User: The target is ferrous iron transport protein A from Gammaproteobacteria.

Target sequence: MPAAVSLNQLPKGAWAVVRRLAGGSELASRLAGLGLVVGARLVVLQNAGHGPMLVNVRDTRIALGRGEATKVLVEEAAP

Starting nanobody, numbered sequentially: EVQLVESGGGLVQTGGSLRLSCTASGSLLDFRNMGWYRQVPGTQYELVAGIINQVEPLYEDSVKGRFTISRDNAKNTLYLQMNSLKPEDTGMYYCAGESRRYNPISWGQGTQVTVSS

Structure prediction before any mutation:
Amino acid sequence: MPAAVSLNQLPKGAWAVVRRLAGGSELASRLAGLGLVVGARLVVLQNAGHGPMLVNVRDTRIALGRGEATKVLVEEAAP
Amino acid sequence: EVQLVESGGGLVQTGGSLRLSCTASGSLLDFRNMGWYRQVPGTQYELVAGIINQVEPLYEDSVKGRFTISRDNAKNTLYLQMNSLKPEDTGMYYCAGESRRYNPISWGQGTQVTVSS
Repeated sequence: MPAAVSLNQLPKGAWAVVRRLAGGSELASRLAGLGLVVGARLVVLQNAGHGPMLVNVRDTRIALGRGEATKVLVEEAAP
Repeated sequence: EVQLVESGGGLVQTGGSLRLSCTASGSLLDFRNMGWYRQVPGTQYELVAGIINQVEPLYEDSVKGRFTISRDNAKNTLYLQMNSLKPEDTGMYYCAGESRRYNPISWGQGTQVTVSS
């Protein structure tokens, strides 16, 4: 299995599965309310390397700050 | 399990056009998100164009204005119209879909696009 990586490293269009949330309980609770929980599938909509990162989880667009994105550990889905 | 099959690749000169087709063995409505990806051997896959939540197009910056993604749900086919092709568009093009019900992502076997100078 490929190792989990920080979500902030994934380029536009990447598919990923959340494997771990490395932040505190407040961050985990906020992200859970948006559907970003362990096992959730996402696709990266925007990541310019600066400013907020956008991902799509189910039917929801989620904006993440750089610090938040760093704490979401994912497994990239590739062929 | 739904299978995806690409077609329409080929050899074309700079400035030319190609239309890629991706036909699903089942309903395209089973896919939440779909897209076209490309790879030159020895490199990472990159997004070319996608359709998010079945309606919203998403394009890689280098293809904006030149490529158009579309789908025909009645024919269970995803299209990529590629205009104004450049040598850097050369690569193996893959259709991929995120099923609402299946895991992992479904990928086709690819179709080669070669753009000559």

Advisor: All structures and binding effects here are computed predictions, and none comes from an experiment.

User: The first step is L58->E. Binder L58, in CDR2, rests against target K12 and L45. What happens?

Advisor: Predicted binding is sharply reduced, and the variant has no reliable pose. Glutamate might seem a partner for target K12, but placing a charge against nonpolar L45 probably costs more than it returns.

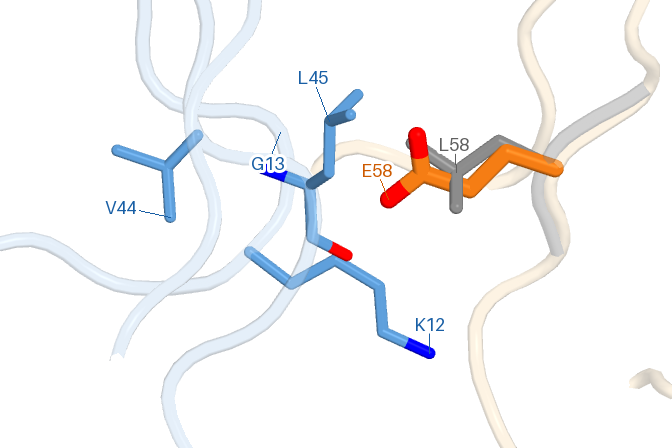
L58->E laid onto the baseline's pose near target K12 and L45, with the old side chain gray, the new one orange and target residues blue. Throughout, dashed lines are the polar contacts of just the one model drawn; a bond that most other predictions lack is treated as absent in the text.

User: What about I105->A? This CDR3 isoleucine lies against target W15.

Advisor: Predicted affinity decreases greatly. No convincing complex emerges, plausibly because alanine is too short to cover the tryptophan's broad ring.

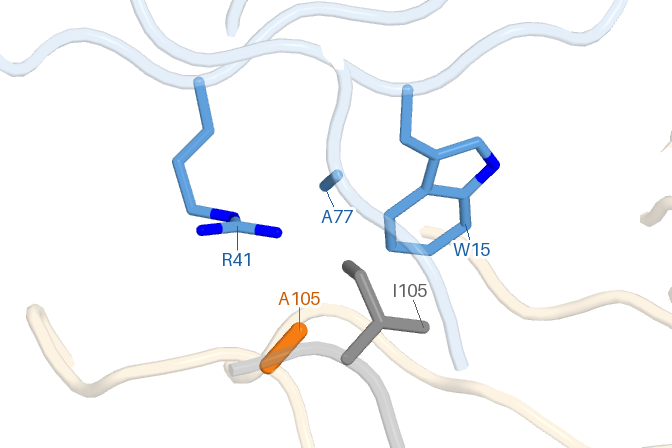
I105->A beside target W15, R41 and A77.

User: Next is E56->M/I105->V. Binder E56, in CDR2, forms a salt bridge with target R61, while I105 touches target W15.

Advisor: Predicted binding is reduced, and the binder's placement becomes uncertain. Methionine cannot form the salt bridge and valine offers less nonpolar surface, so either edit could be responsible.

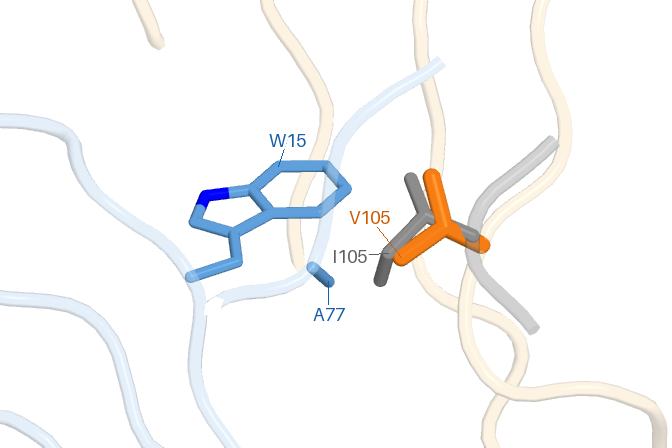
The I105->V edit near target W15 and A77.

User: How does Y102->K fare? The backbone of this CDR3 tyrosine hydrogen-bonds to target R41.

Advisor: It decreases predicted affinity and leaves no dependable pose. A backbone bond does not require tyrosine, so the trouble may be lysine's positive charge near the target arginine, or a change in loop shape.

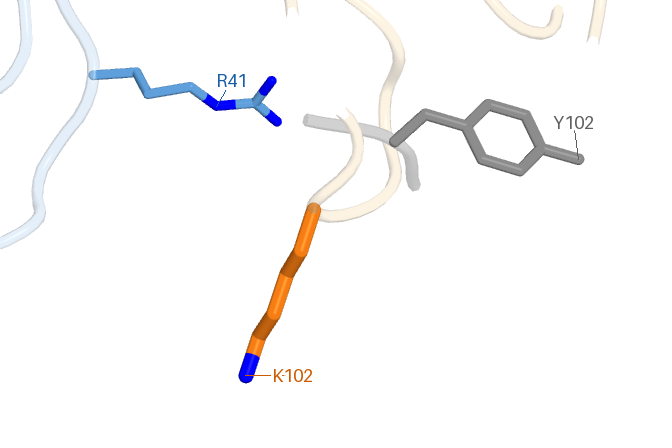
Y102->K laid onto the baseline's pose beside target R41.

User: Binder E98, in CDR3, touches target W15 and R41 and forms a salt bridge with the latter. What does E98->Q do?

Advisor: Predicted binding is greatly reduced, with no trustworthy arrangement of the complex. Glutamine is about the same size but neutral, which suggests that the negative charge facing target R41 matters.

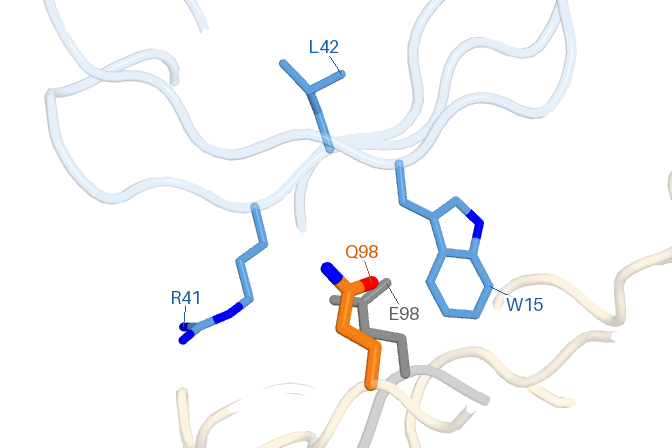
E98->Q with target W15, R41 and L42.

User: And N33->F? This CDR1 asparagine sits against target W15.

Advisor: There is a large decrease in predicted affinity. The binder cannot be placed with confidence. Aromatic rings often stack well, but phenylalanine may simply be too bulky here.

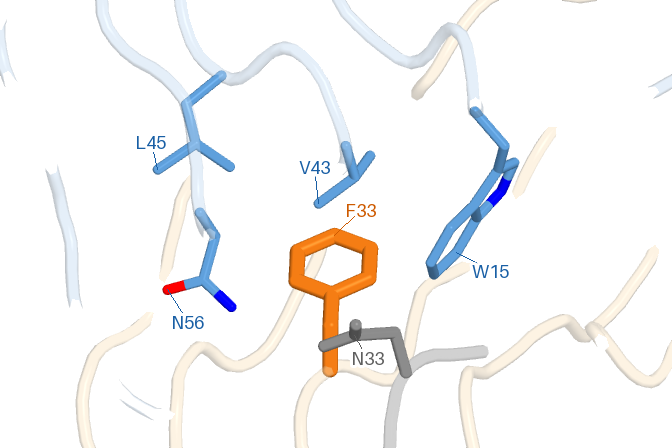
N33->F among target W15, V43, L45 and N56.

User: Consider R32->G/I52->F. Binder R32, in CDR1, touches target R58 and lies near the like charges of both R41 and R58. Binder I52, in CDR2, contacts target L45 and N56.

Advisor: Predicted binding is improved, and both edits enter the baseline. G32 makes no steady contact, while F52 spreads across target W15, V43 and L45. Binder Y45 gains a hydrogen bond to target E76 and contact with A78, and binder N53 bonds to the backbone of target D59. The salt bridges from binder E56 to target R61 and binder D61 to target K12 disappear. Less charge repulsion and fuller nonpolar packing are both plausible causes, but this step cannot separate them.

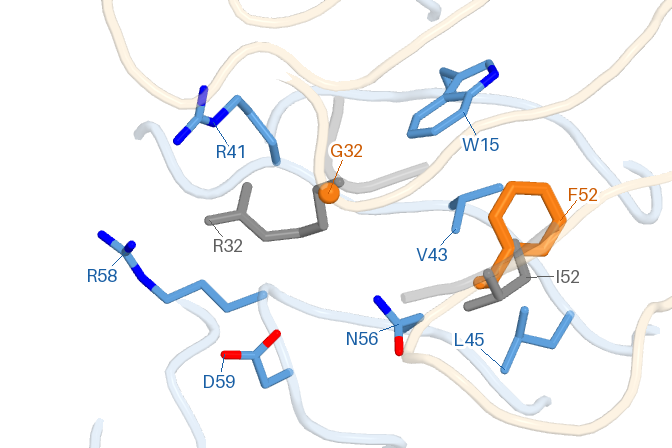
R32->G/I52->F with target W15, R41, V43, L45, N56 and R58.

User: What about P104->V? This CDR3 proline only grazes target R41.

Advisor: Predicted affinity increases greatly, so V104 joins the baseline. Valine also scarcely reaches the target, but its neighbors gain contacts: binder R100 forms a salt bridge with target D59, binder N103 hydrogen-bonds to target R41, and binder I105 leans on that same arginine. Removing proline's backbone constraint probably lets the loop settle more closely.

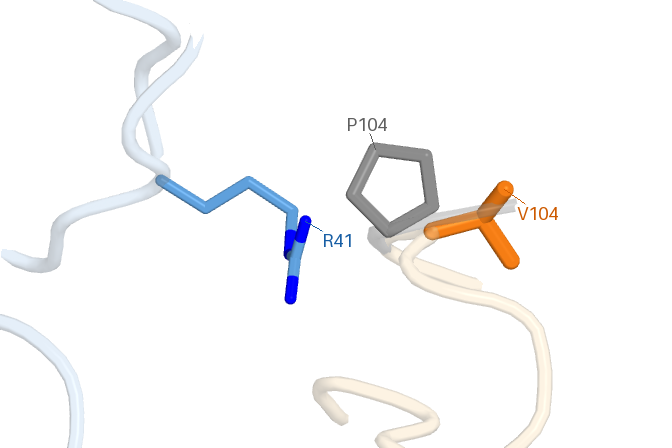
P104->V beside target R41.

User: Binder N33 still touches target W15. How does N33->H do?

Advisor: Predicted binding is reduced. Histidine keeps that contact and adds hydrogen bonds to target N56 and the backbone of R58, so the contacts do not explain the loss. Taken with phenylalanine, it hints that rings fit poorly here.

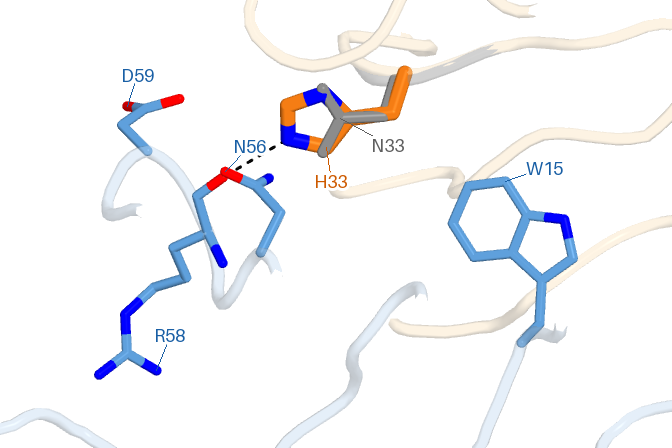
N33->H near target W15, N56, R58 and D59.

User: Next is Y59->F/I105->F. Binder Y59, in CDR2, bonds through its backbone to target K12. Binder I105 now touches target W15, R41 and A77.

Advisor: The pair decreases predicted affinity. F59 keeps the backbone bond and F105 additionally reaches target A16, but binder W107 loses its hydrogen bond to the backbone of target A77. The larger residue at 105 may displace its neighbor, though neither edit is isolated.

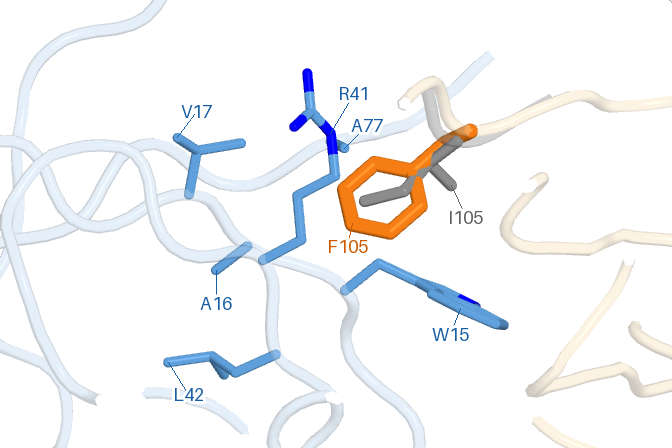
The I105->F edit among target W15, A16, R41 and A77.

User: Binder N103, in CDR3, lies against target R41 and hydrogen-bonds to it through both backbone and side chain. What follows from N103->D?

Advisor: Predicted binding is essentially unchanged, and the baseline keeps N103. Aspartate retains the backbone bond and forms a salt bridge with target R58, whose backbone also gains a bond from binder R100. However, target R41 loses the side-chain bond and its packing with binder positions 98 and 103, so gains and losses may cancel.

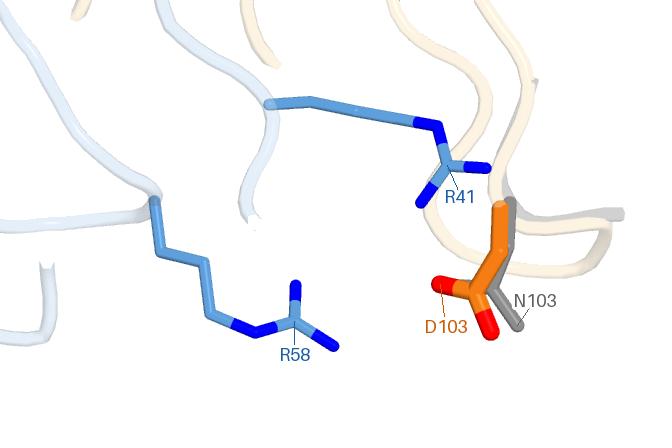
N103->D with target R41 and R58.

User: And Y59->Q, where the binder's backbone bonds to target K12?

Advisor: Predicted affinity stays about level, so Y59 remains. Glutamine only brushes target K12, suggesting that neither the tyrosine ring nor that bond contributes much.

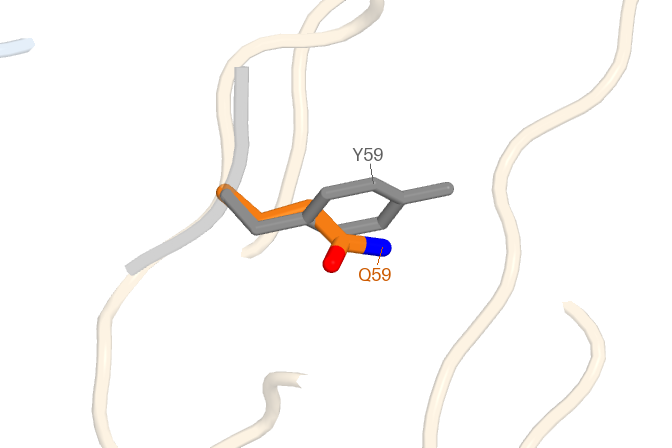
Y59->Q, with no target residue close enough to draw.

User: What about L58->F/Y59->W? Binder L58 contacts target K12 and L45, and Y59 has its backbone bond to that lysine.

Advisor: Predicted binding is strongly reduced. Those contacts all survive, and binder N33 even gains a hydrogen bond to target N56, so the contacts offer no explanation. Crowding by one or both larger rings is possible.

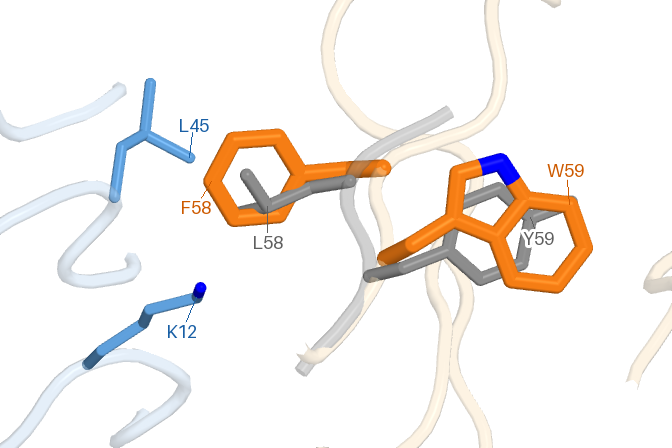
L58->F/Y59->W beside target K12 and L45.

User: Now E98->W/R100->W, both in CDR3. E98 touches target W15 and pairs with R41, while binder R100 pairs with target D59.

Advisor: Predicted affinity decreases steeply, and no credible pose is found. Two bulky neutral rings replace the charges behind both salt bridges. That fits the result of E98->Q, although each edit's share is unknown.

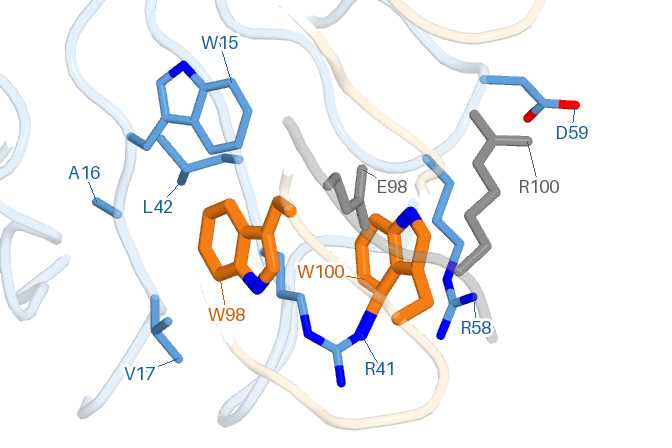
E98->W/R100->W near target W15, R41, R58 and D59.

User: Binder G97, in CDR3, makes only glancing contact with target W15. What does G97->S do?

Advisor: It reduces predicted binding. Serine has no lasting contact with the target, which leaves the cause unclear. The loop may need glycine's small size or backbone freedom.

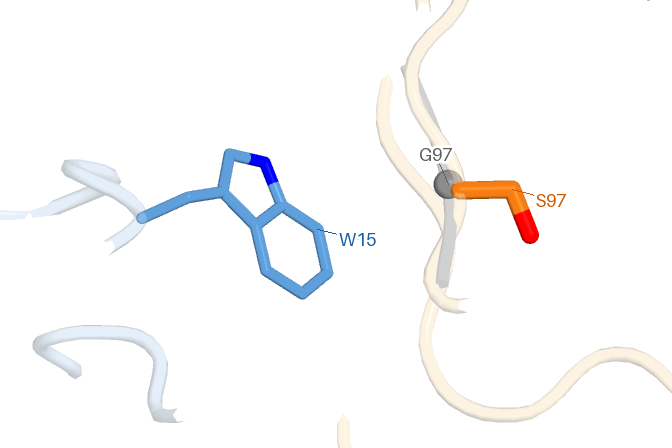
G97->S beside target W15.

User: How about L58->T, replacing the leucine against target K12 and L45?

Advisor: Predicted binding is about the same, and the baseline retains L58. Threonine touches target K12 but not L45, and binder Y59 loses its backbone bond. Given the glutamate and phenylalanine variants, being neutral and modest in size may matter more here than reaching target L45.

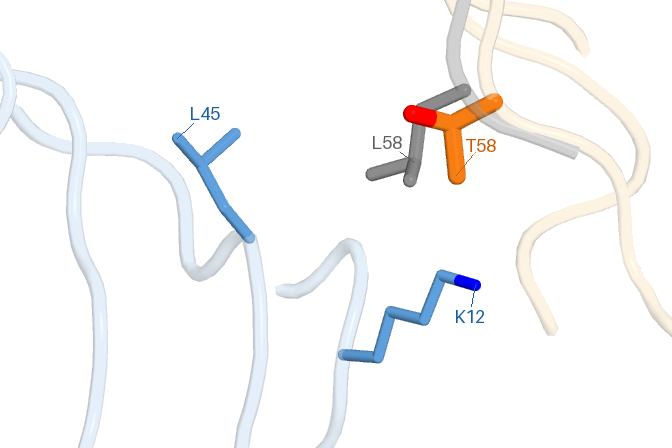
L58->T with target K12 and L45.

User: Binder F52 covers target W15, V43 and L45, and its backbone bonds to target R61. What happens with F52->L?

Advisor: A large decrease in predicted affinity follows. Leucine reaches only target L45. Binder I105 and W107 lose their respective packing and backbone bond with target A77, although binder N33 gains a bond to target N56. The aromatic ring seems to span this nonpolar patch in a way that leucine cannot, which supports a role for F52 in the earlier paired gain.

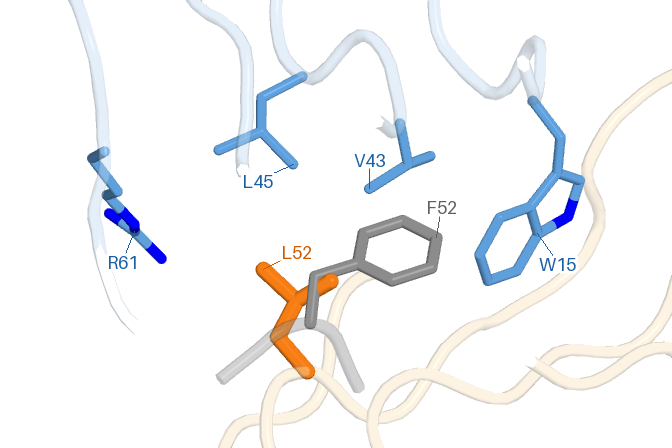
F52->L among target W15, V43, L45 and R61.

User: What about E98->D? The glutamate rests on target W15 and R41, with a salt bridge to R41.

Advisor: Predicted binding is improved, and D98 enters the baseline. Aspartate keeps the packing and the salt bridge. Binder A96 now touches target W15, while binder N103 loses its backbone bond to target R41. The same charge on a shorter side chain may allow a snugger fit around the tryptophan.

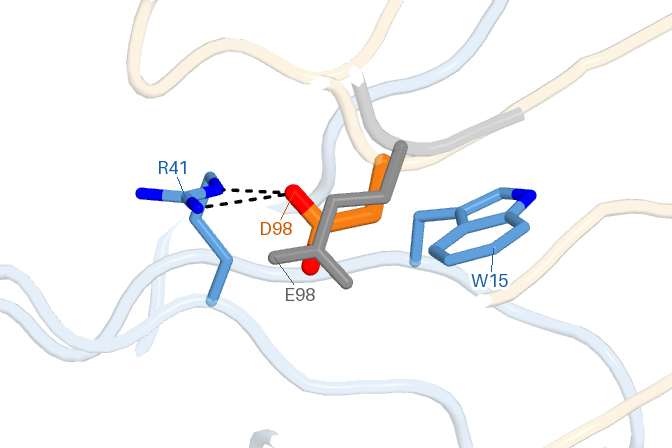
E98->D beside target W15 and R41.

User: Next is N53->R/I105->T. Binder N53, in CDR2, touches target D59 and bonds to its backbone. Binder I105 contacts target W15, R41 and A77.

Advisor: Predicted binding is severely reduced, without a reliable pose. Arginine brings bulk and positive charge near target R58 and R61, while threonine makes position 105 smaller and more polar. Either or both could account for the loss.

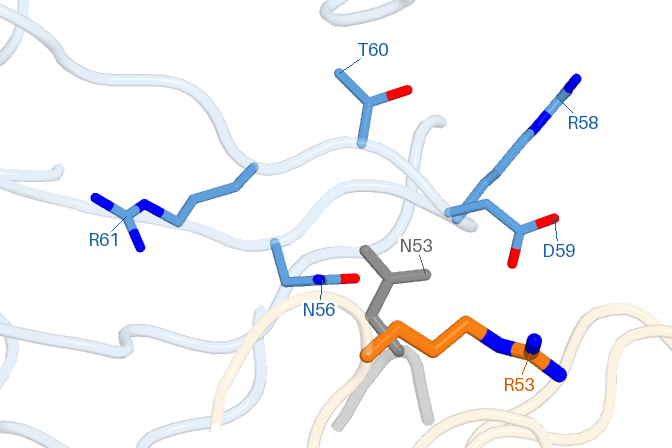
The N53->R edit near target N56, R58, D59 and R61.

User: Which design comes out best overall?

Advisor: It is the baseline carrying R32->G/I52->F/E98->D/P104->V. Its predicted binding is greatly improved over the start, and its interface is modelled with confidence.

Final sequence: EVQLVESGGGLVQTGGSLRLSCTASGSLLDFGNMGWYRQVPGTQYELVAGIFNQVEPLYEDSVKGRFTISRDNAKNTLYLQMNSLKPEDTGMYYCAGDSRRYNVISWGQGTQVTVSS

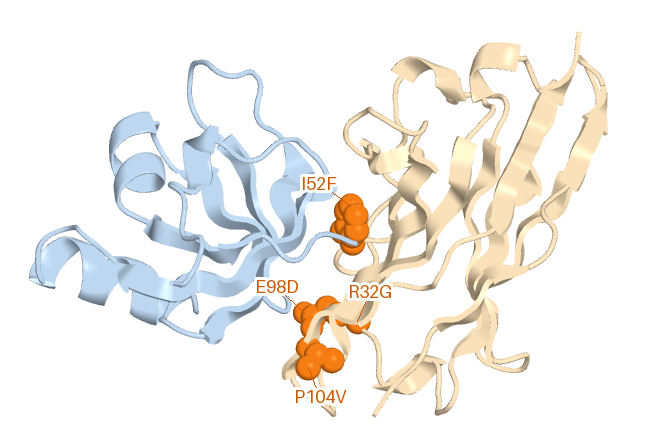
The whole final complex, with the target pale blue, the binder pale orange and side chains that differ from the start as orange spheres.

User: What does this target want from a binder?

Advisor: The predictions favor close nonpolar coverage of target W15 and neighboring V43 and L45. On the binder, that means phenylalanine at 52 and isoleucine at 105, with compact asparagine at 33. Binder framework residues Y37, Y45, L47 and W107 extend the interface, though no step changes them.

Around target R41, R58 and D59, the predictions favor matched charges. Binder position 98 needs an acid, preferably aspartate, facing target R41, and binder R100 pairs with target D59. Valine in place of proline at binder position 104 appears to help CDR3 make its contacts, while position 58 accepts a modest neutral residue such as leucine or threonine.

For the binder, they argue against neutralizing 98, shrinking 52 or 105, placing rings at 33, putting glutamate at 58 or serine at 97, and probably adding positive charge beside target R41. Extra contacts alone are a poor guide, since several variants gain hydrogen bonds while their predicted affinity decreases.